# Fitting a helical minibinder to a Streptomyces NUDIX hydrolase

This site on a Streptomyces NUDIX hydrolase poses a problem of mixed chemistry. Its strands display aliphatic and aromatic side chains, while the surrounding loops carry many acidic groups and exposed backbone. A binder has to cover the greasy surface without leaving polar atoms stripped of water and short of a partner.

The binder here is a 90-residue helical miniprotein. Each design makes one swap in the parent sequence, meaning the best sequence so far, and is compared with it. Every structure and outcome reflects a prediction model's view of the interface, and none is a lab measurement.

Target sequence: MGGQYIRFPVAVHLLLFSNDQILLTRRYNTGYCDGLYGVVAGHLEGQEDITRATCREAAEEIGVSIFPSELSLVGVMHRLSDEERIEFFLTGQSWRGKITNNEPTKCDDVRWFNVRSLPHETIPYIRRAITLTINRELPQLWFEEPDFARPRT

Starting binder: MRRLSREERREARREFRERLREARENGGSARDVVEELLDELDDENEAAGRAFRSAFKQFKENNNVDDEDLEEVLEEFAYLIFIILKRARR

Predicted complex (target, then binder):
Amino acid sequence: MGGQYIRFPVAVHLLLFSNDQILLTRRYNTGYCDGLYGVVAGHLEGQEDITRATCREAAEEIGVSIFPSELSLVGVMHRLSDEERIEFFLTGQSWRGKITNNEPTKCDDVRWFNVRSLPHETIPYIRRAITLTINRELPQLWFEEPDFARPRT
Amino acid sequence: MRRLSREERREARREFRERLREARENGGSARDVVEELLDELDDENEAAGRAFRSAFKQFKENNNVDDEDLEEVLEEFAYLIFIILKRARR
Repeated sequence: MGGQYIRFPVAVHLLLFSNDQILLTRRYNTGYCDGLYGVVAGHLEGQEDITRATCREAAEEIGVSIFPSELSLVGVMHRLSDEERIEFFLTGQSWRGKITNNEPTKCDDVRWFNVRSLPHETIPYIRRAITLTINRELPQLWFEEPDFARPRT
Repeated sequence: MRRLSREERREARREFRERLREARENGGSARDVVEELLDELDDENEAAGRAFRSAFKQFKENNNVDDEDLEEVLEEFAYLIFIILKRARR
């Protein structure tokens, strides 16, 4: 395999708003945070940048078209849990097409929620990202993943 | 991949502040430090370098951030990239 340097994934997340609602997607049969709500998300591919990657993931996962100019960066998370990752969060309020669940084998609910009453089953760093966005906490651009609650045994 | 210890983080913060101070003494700014660190990041993780460059471009084009706030935002970008590189190199 490659050399001695460290490689880590880079991912994007879409915080899609409609008025005071945010679109959440519940993870299903993925092996990570299953049963919890997240957002449209995925890894960078090929030579795309974070904006293009977010547009691609929206088309793939929920079947809508978003222009790159309709997205704004709202945060970056340095994830240091079991695997180092860099997670970018982009917000948008405009799209074309009807929102559909295009990945039903990995997502079992796609639904709007009021930003001030998110489900209990929201992934903690997603809840954090939404909170930072709606409270307009600038100029902070990055955060480390908050303590991730694990089921008690 | 392991996290930096508290001592390693403290040392990294001192090194970053020194790097930023030196850039400012030579007439530069946090923007110059970001660009240097992005060049280094490209060598370690091209996808991350591309992602941060896109983020950097977007903040430079943000009409709602005044010049002072832009400098602070760029300091945050620079420090994050610096920490990522520090972890990658130990």

## 1. Gln58→Met

Gln58→Met is a predicted gain. On the binder's third helix, glutamine hydrogen-bonds to the backbone of target Leu71 and Leu73. Methionine gives up those bonds but lies along target Leu71, Ser72 and Leu73 and also reaches Ile50, Thr51 and Leu90. Filling this largely nonpolar patch is probably worth more than the polar bonds it replaces. Met58 joins the parent sequence.

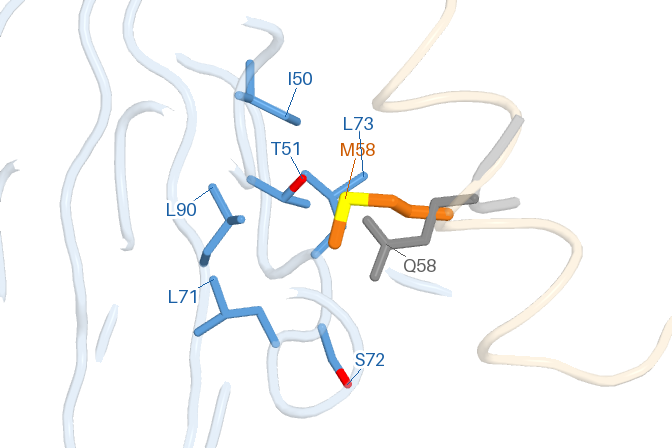
Gln58→Met near target Ile50, Thr51, Leu73 and Leu90, with the old side chain gray, the new one orange and target residues blue. Dashes in these pictures mark polar contacts in a single prediction; the text goes by what most predictions agree on, which may be fewer bonds.

## 2. Ala51→Leu

Ala51→Leu is predicted to diminish binding sharply. The alanine, also on helix 3, rests its methyl group on target Phe88. With leucine, the model cannot place the binder reliably, so there are no new contacts to interpret. The likely trouble is a lack of room, and alanine stays.

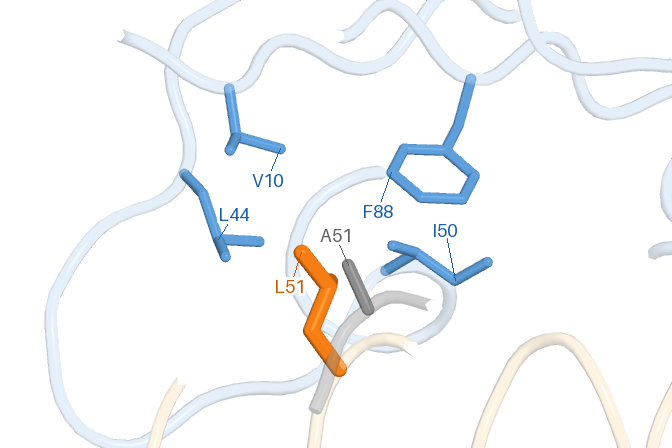
Ala51→Leu with target Val10, Leu44, Ile50 and Phe88.

## 3. Phe52→Met

With Phe52→Met, the design is a poorer predicted binder. The helix 3 phenylalanine spans target Val76, Ile86 and Phe88, whereas methionine retains only Phe88. A broad, rigid ring seems to cover these strand residues in a way that a slim chain cannot. The parent sequence keeps Phe52.

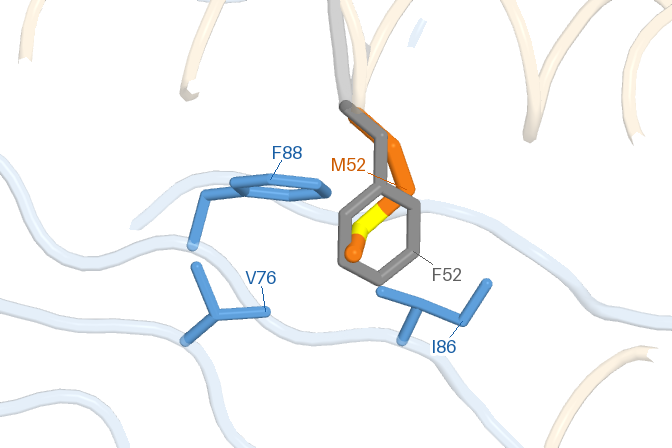
Phe52→Met beside target Val76, Ile86 and Phe88.

## 4. Ile84→Phe

Ile84→Phe brings a large predicted loss and is dropped. From helix 4, isoleucine nestles among target Phe8, His78 and Ile86. Phenylalanine meets only Ile86, and binder Asn45 loses its hydrogen bond to the target Phe8 backbone. Both side chains are hydrophobic, which suggests that the ring's size or shape disturbs the fit.

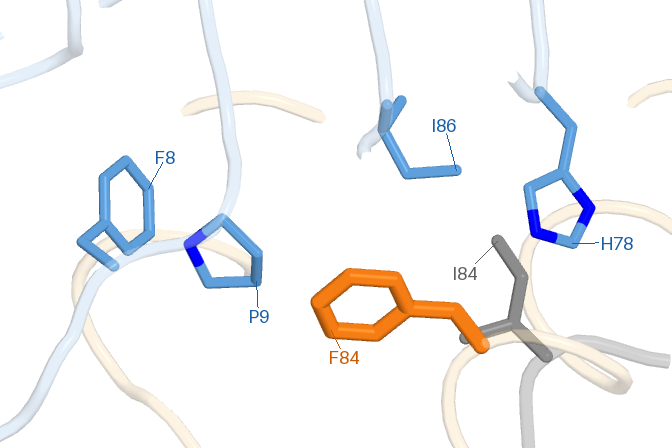
Ile84→Phe among target Phe8, Pro9, His78 and Ile86.

## 5. Asn45→Phe

Asn45→Phe makes the design less likely to bind, by the model. In the loop before helix 3, asparagine touches target Phe8 and hydrogen-bonds to its backbone. The phenylalanine side chain cannot form that bond and lies against target Ile6 and Arg7 instead. Those contacts apparently fail to replace the polar anchor, so Asn45 remains.

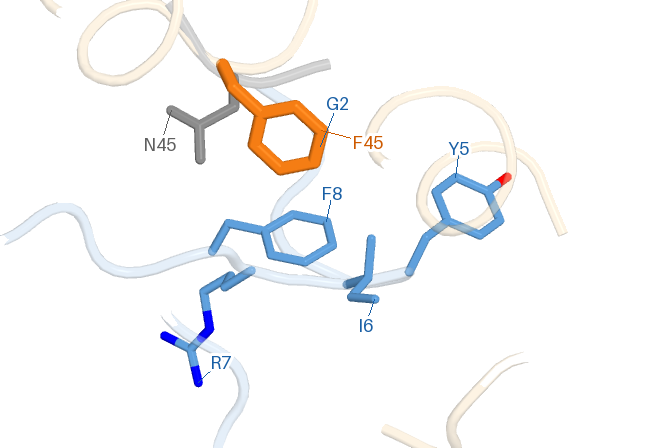
Asn45→Phe alongside target Ile6, Arg7 and Phe8.

## 6. Arg9→Met

Arg9→Met leaves predicted binding about level. The helix 1 arginine forms a salt bridge with target Glu144, while methionine finds no lasting partner. Exposed ion pairs often contribute little because water solvates both charges well, and that may apply here. The swap is not carried forward.

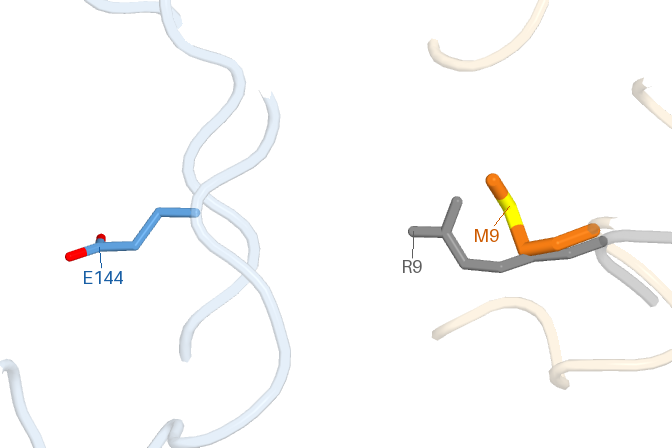
Arg9→Met and target Glu144.

## 7. Phe77→Leu

Phe77→Leu makes no clear difference to the prediction. In the current parent sequence, this helix 4 phenylalanine has no consistent contact with the target. Leucine reaches target Leu141, but the binder's salt bridges to target Glu144 disappear as one to Asp147 forms. These changes may offset one another or simply matter little. Phe77 stays.

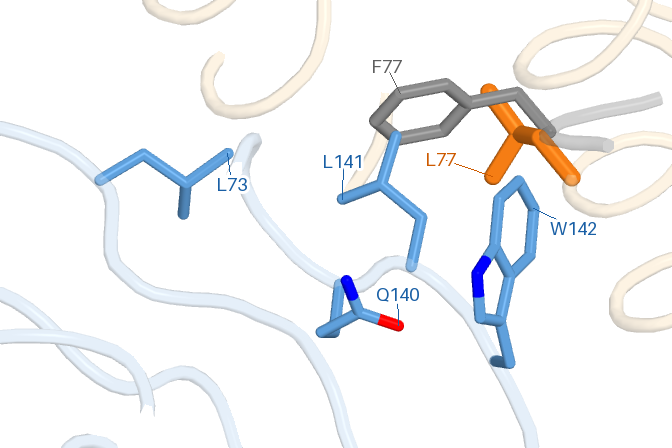
Phe77→Leu near target Leu73, Gln140, Leu141 and Trp142.

## 8. Ala55→Gly

After Ala55→Gly, the design is about as likely to bind, by the model. The helix 3 alanine sits against target Leu73 and Phe88, whereas glycine only grazes Ile50 and Leu73. Binder Asn62 gains a hydrogen bond to the target Leu71 backbone, which might compensate for the missing methyl group. Alanine is retained.

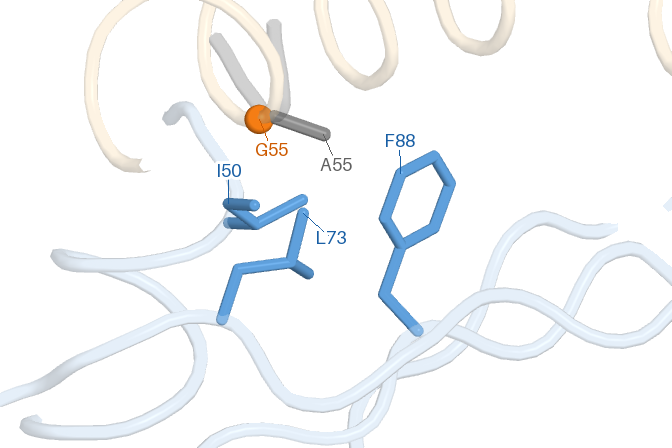
Ala55→Gly with target Ile50, Leu73 and Phe88.

## 9. Phe52→Leu

Phe52→Leu yields a far poorer predicted binder and is discarded. Like methionine, leucine holds on to target Phe88 but loses Val76 and Ile86, and this time the binder settles in a different position. Both aliphatic replacements fall short, which points to the reach and flat face of the ring as the features that matter.

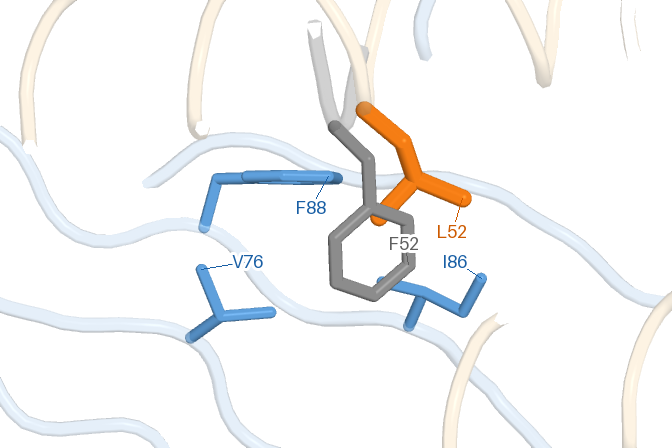
Phe52→Leu beside target Val76, Ile86 and Phe88.

## 10. Ala47→Ser

Ala47→Ser is predicted to be roughly neutral. Near the start of helix 3, alanine only brushes target Val10 and Leu44, and serine does the same. A hydroxyl presumably adds too little length to change how this position meets the target. The parent sequence is unchanged.

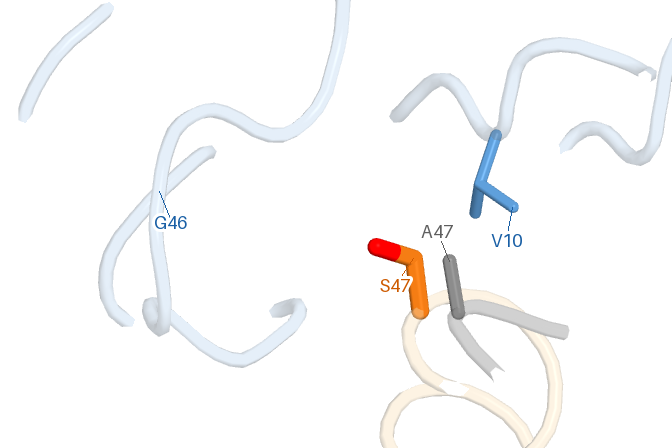
Ala47→Ser near target Val10 and Gly46.

## 11. Ala51→Val

For Ala51→Val, the result is a large predicted loss. Valine keeps target Phe88 and adds Leu44, but the binder is displaced, and its Asn45 loses both the side-chain contact and the backbone hydrogen bond with target Phe8. As with leucine, extra bulk seems to keep helix 3 from seating properly. The swap is rejected.

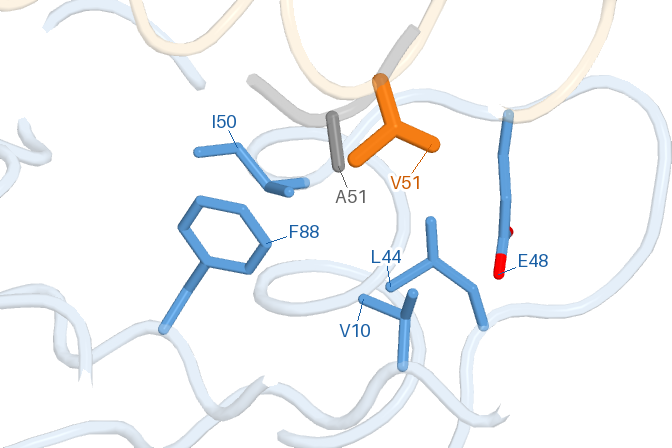
Ala51→Val among target Val10, Leu44, Ile50 and Phe88.

## 12. Arg9→Asp

Arg9→Asp produces neither a predicted gain nor a loss. The salt bridge to target Glu144 goes, and aspartate makes no persistent contact in its place. Since removing and reversing the charge are both tolerated, this ion pair looks dispensable. With nothing gained, Arg9 stays.

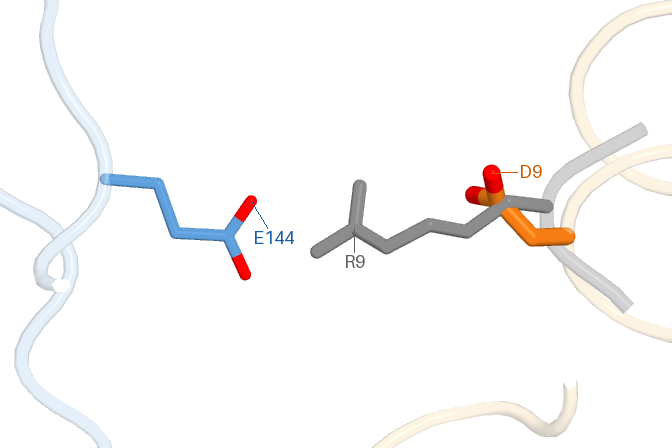
Arg9→Asp and target Glu144.

## 13. Ala47→Gln

Ala47→Gln is predicted to boost binding. Where alanine and serine only skim target Val10 and Leu44, glutamine lies against both and hydrogen-bonds to the Leu44 backbone. Length probably explains the difference, with the methylenes covering nonpolar surface while the amide reaches the main chain. The gain comes even though the binder loses its salt bridges to target Glu144 and a hydrogen bond from its Arg50 to the target Glu48 backbone. Gln47 enters the parent sequence.

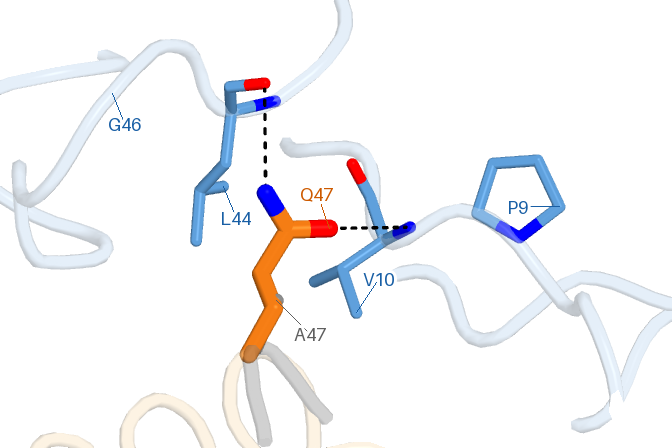
Ala47→Gln with target Pro9, Val10, Leu44 and Gly46.

## 14. Ala51→Ile

Ala51→Ile leaves the design much less likely to bind, by the model. Isoleucine adds target Val10 and Leu44 to alanine's contact with Phe88, yet the binder again moves out of position. All three larger side chains fare badly here, so the added contacts probably reflect crowding in a tight gap. Ala51 is kept.

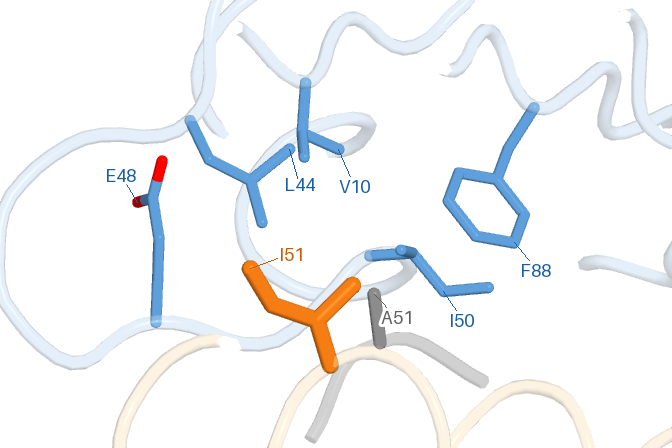
Ala51→Ile among target Val10, Leu44, Ile50 and Phe88.

## 15. Leu80→Phe

The Leu80→Phe design is a better predicted binder. On binder helix 4, leucine contacts target Val76, His78 and Leu141. Phenylalanine preserves these and extends to Met77, Trp142 and Phe143, while binder Ile83 also picks up target Phe143. This broad patch, rich in rings, appears to have room for an aromatic partner. Phe80 is carried forward.

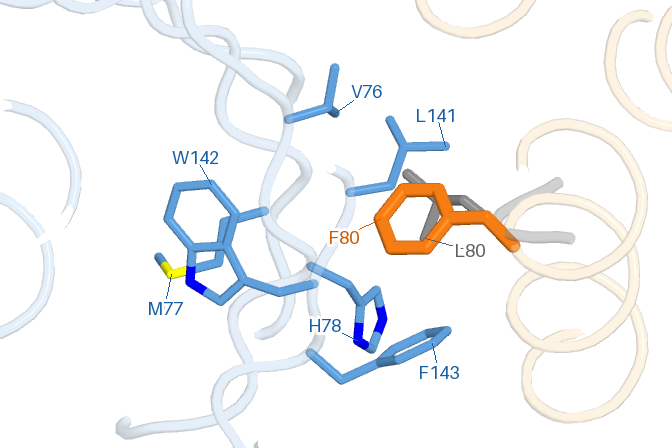
Binder Leu80→Phe with target Val76, Met77, His78, Leu141, Trp142 and Phe143.

## 16. Gly49→Ala

With Gly49→Ala, predicted binding holds steady. Neither residue at this helix 3 position engages the target. Alanine generally stabilizes a helix more than glycine does, but no such benefit shows in the outcome, and the parent sequence keeps glycine.

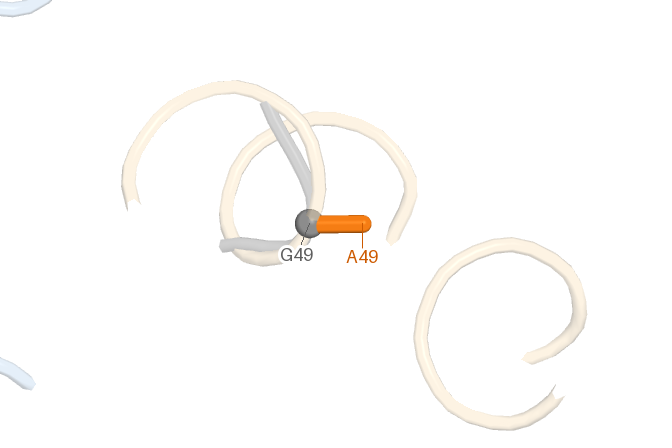
Gly49→Ala, with no target residue close enough to draw.

## 17. Ile83→Val

Ile83→Val gives a comparable predicted binder. The helix 4 isoleucine touches target Phe143 and Phe148, and the shorter valine reaches only Phe143. The contact with Phe148 therefore seems to add little from this position. The swap is not adopted.

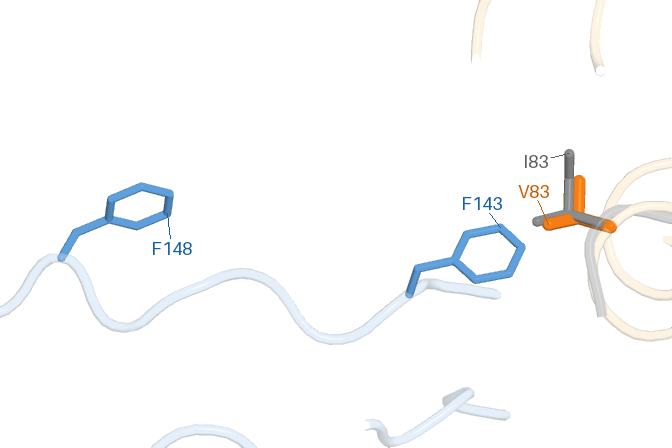
Ile83→Val beside target Phe143 and Phe148.

## 18. Asp43→Glu

Asp43→Glu has no appreciable effect on predicted binding. This helix 2 position makes no regular contact with the target before or after, and the charge is conserved, so there is little reason to expect a change. Asp43 stays.

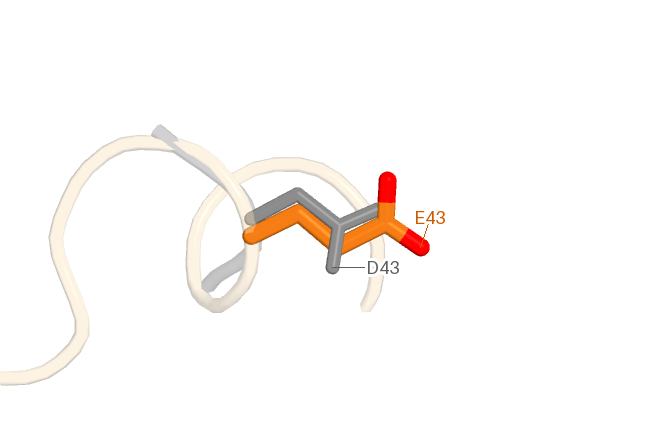
Asp43→Glu, with no target residue near enough to show.

## The resulting binder

The best sequence overall is design 15, which carries Gln58→Met + Ala47→Gln + Leu80→Phe. It is a far better predicted binder than the starting sequence, and the model is confident in its interface.

Final binder: MRRLSREERREARREFRERLREARENGGSARDVVEELLDELDDENEQAGRAFRSAFKMFKENNNVDDEDLEEVLEEFAYFIFIILKRARR

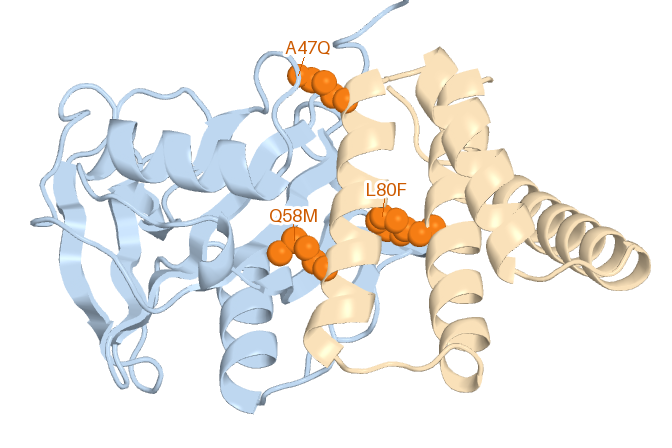
The whole final complex, with the target pale blue, the binder pale orange and the side chains that differ from the start as orange spheres.

## What this target wants from a binder

The predictions favor a nonpolar core presented by binder helices 3 and 4, with each side chain matched to the space available. Position 52 does best with an aromatic ring across target Val76, Ile86 and Phe88. Position 80 also favors phenylalanine, bridging the target strands that carry His78 and Trp142. At 58, a long, flexible methionine reaches target Ile50 and Leu90. Position 51 should stay as small as alanine over target Phe88, and 84 prefers isoleucine to phenylalanine among target Phe8, His78 and Ile86.

At the rim, the model favors amides that can reach the target's main chain: binder Asn45 to target Phe8, and binder Gln47 to target Leu44. The charge at binder position 9 seems to matter little, and the swaps tried at 43, 49, 55, 77 and 83 are tolerated without a predicted gain.

The changes to avoid, on these predictions, are added bulk at binder position 51, an aliphatic side chain at 52, a large ring at 84 and a hydrophobic ring in place of the amide at 45. A larger side chain appears to help only where it reaches more of the target while leaving the binder seated as before.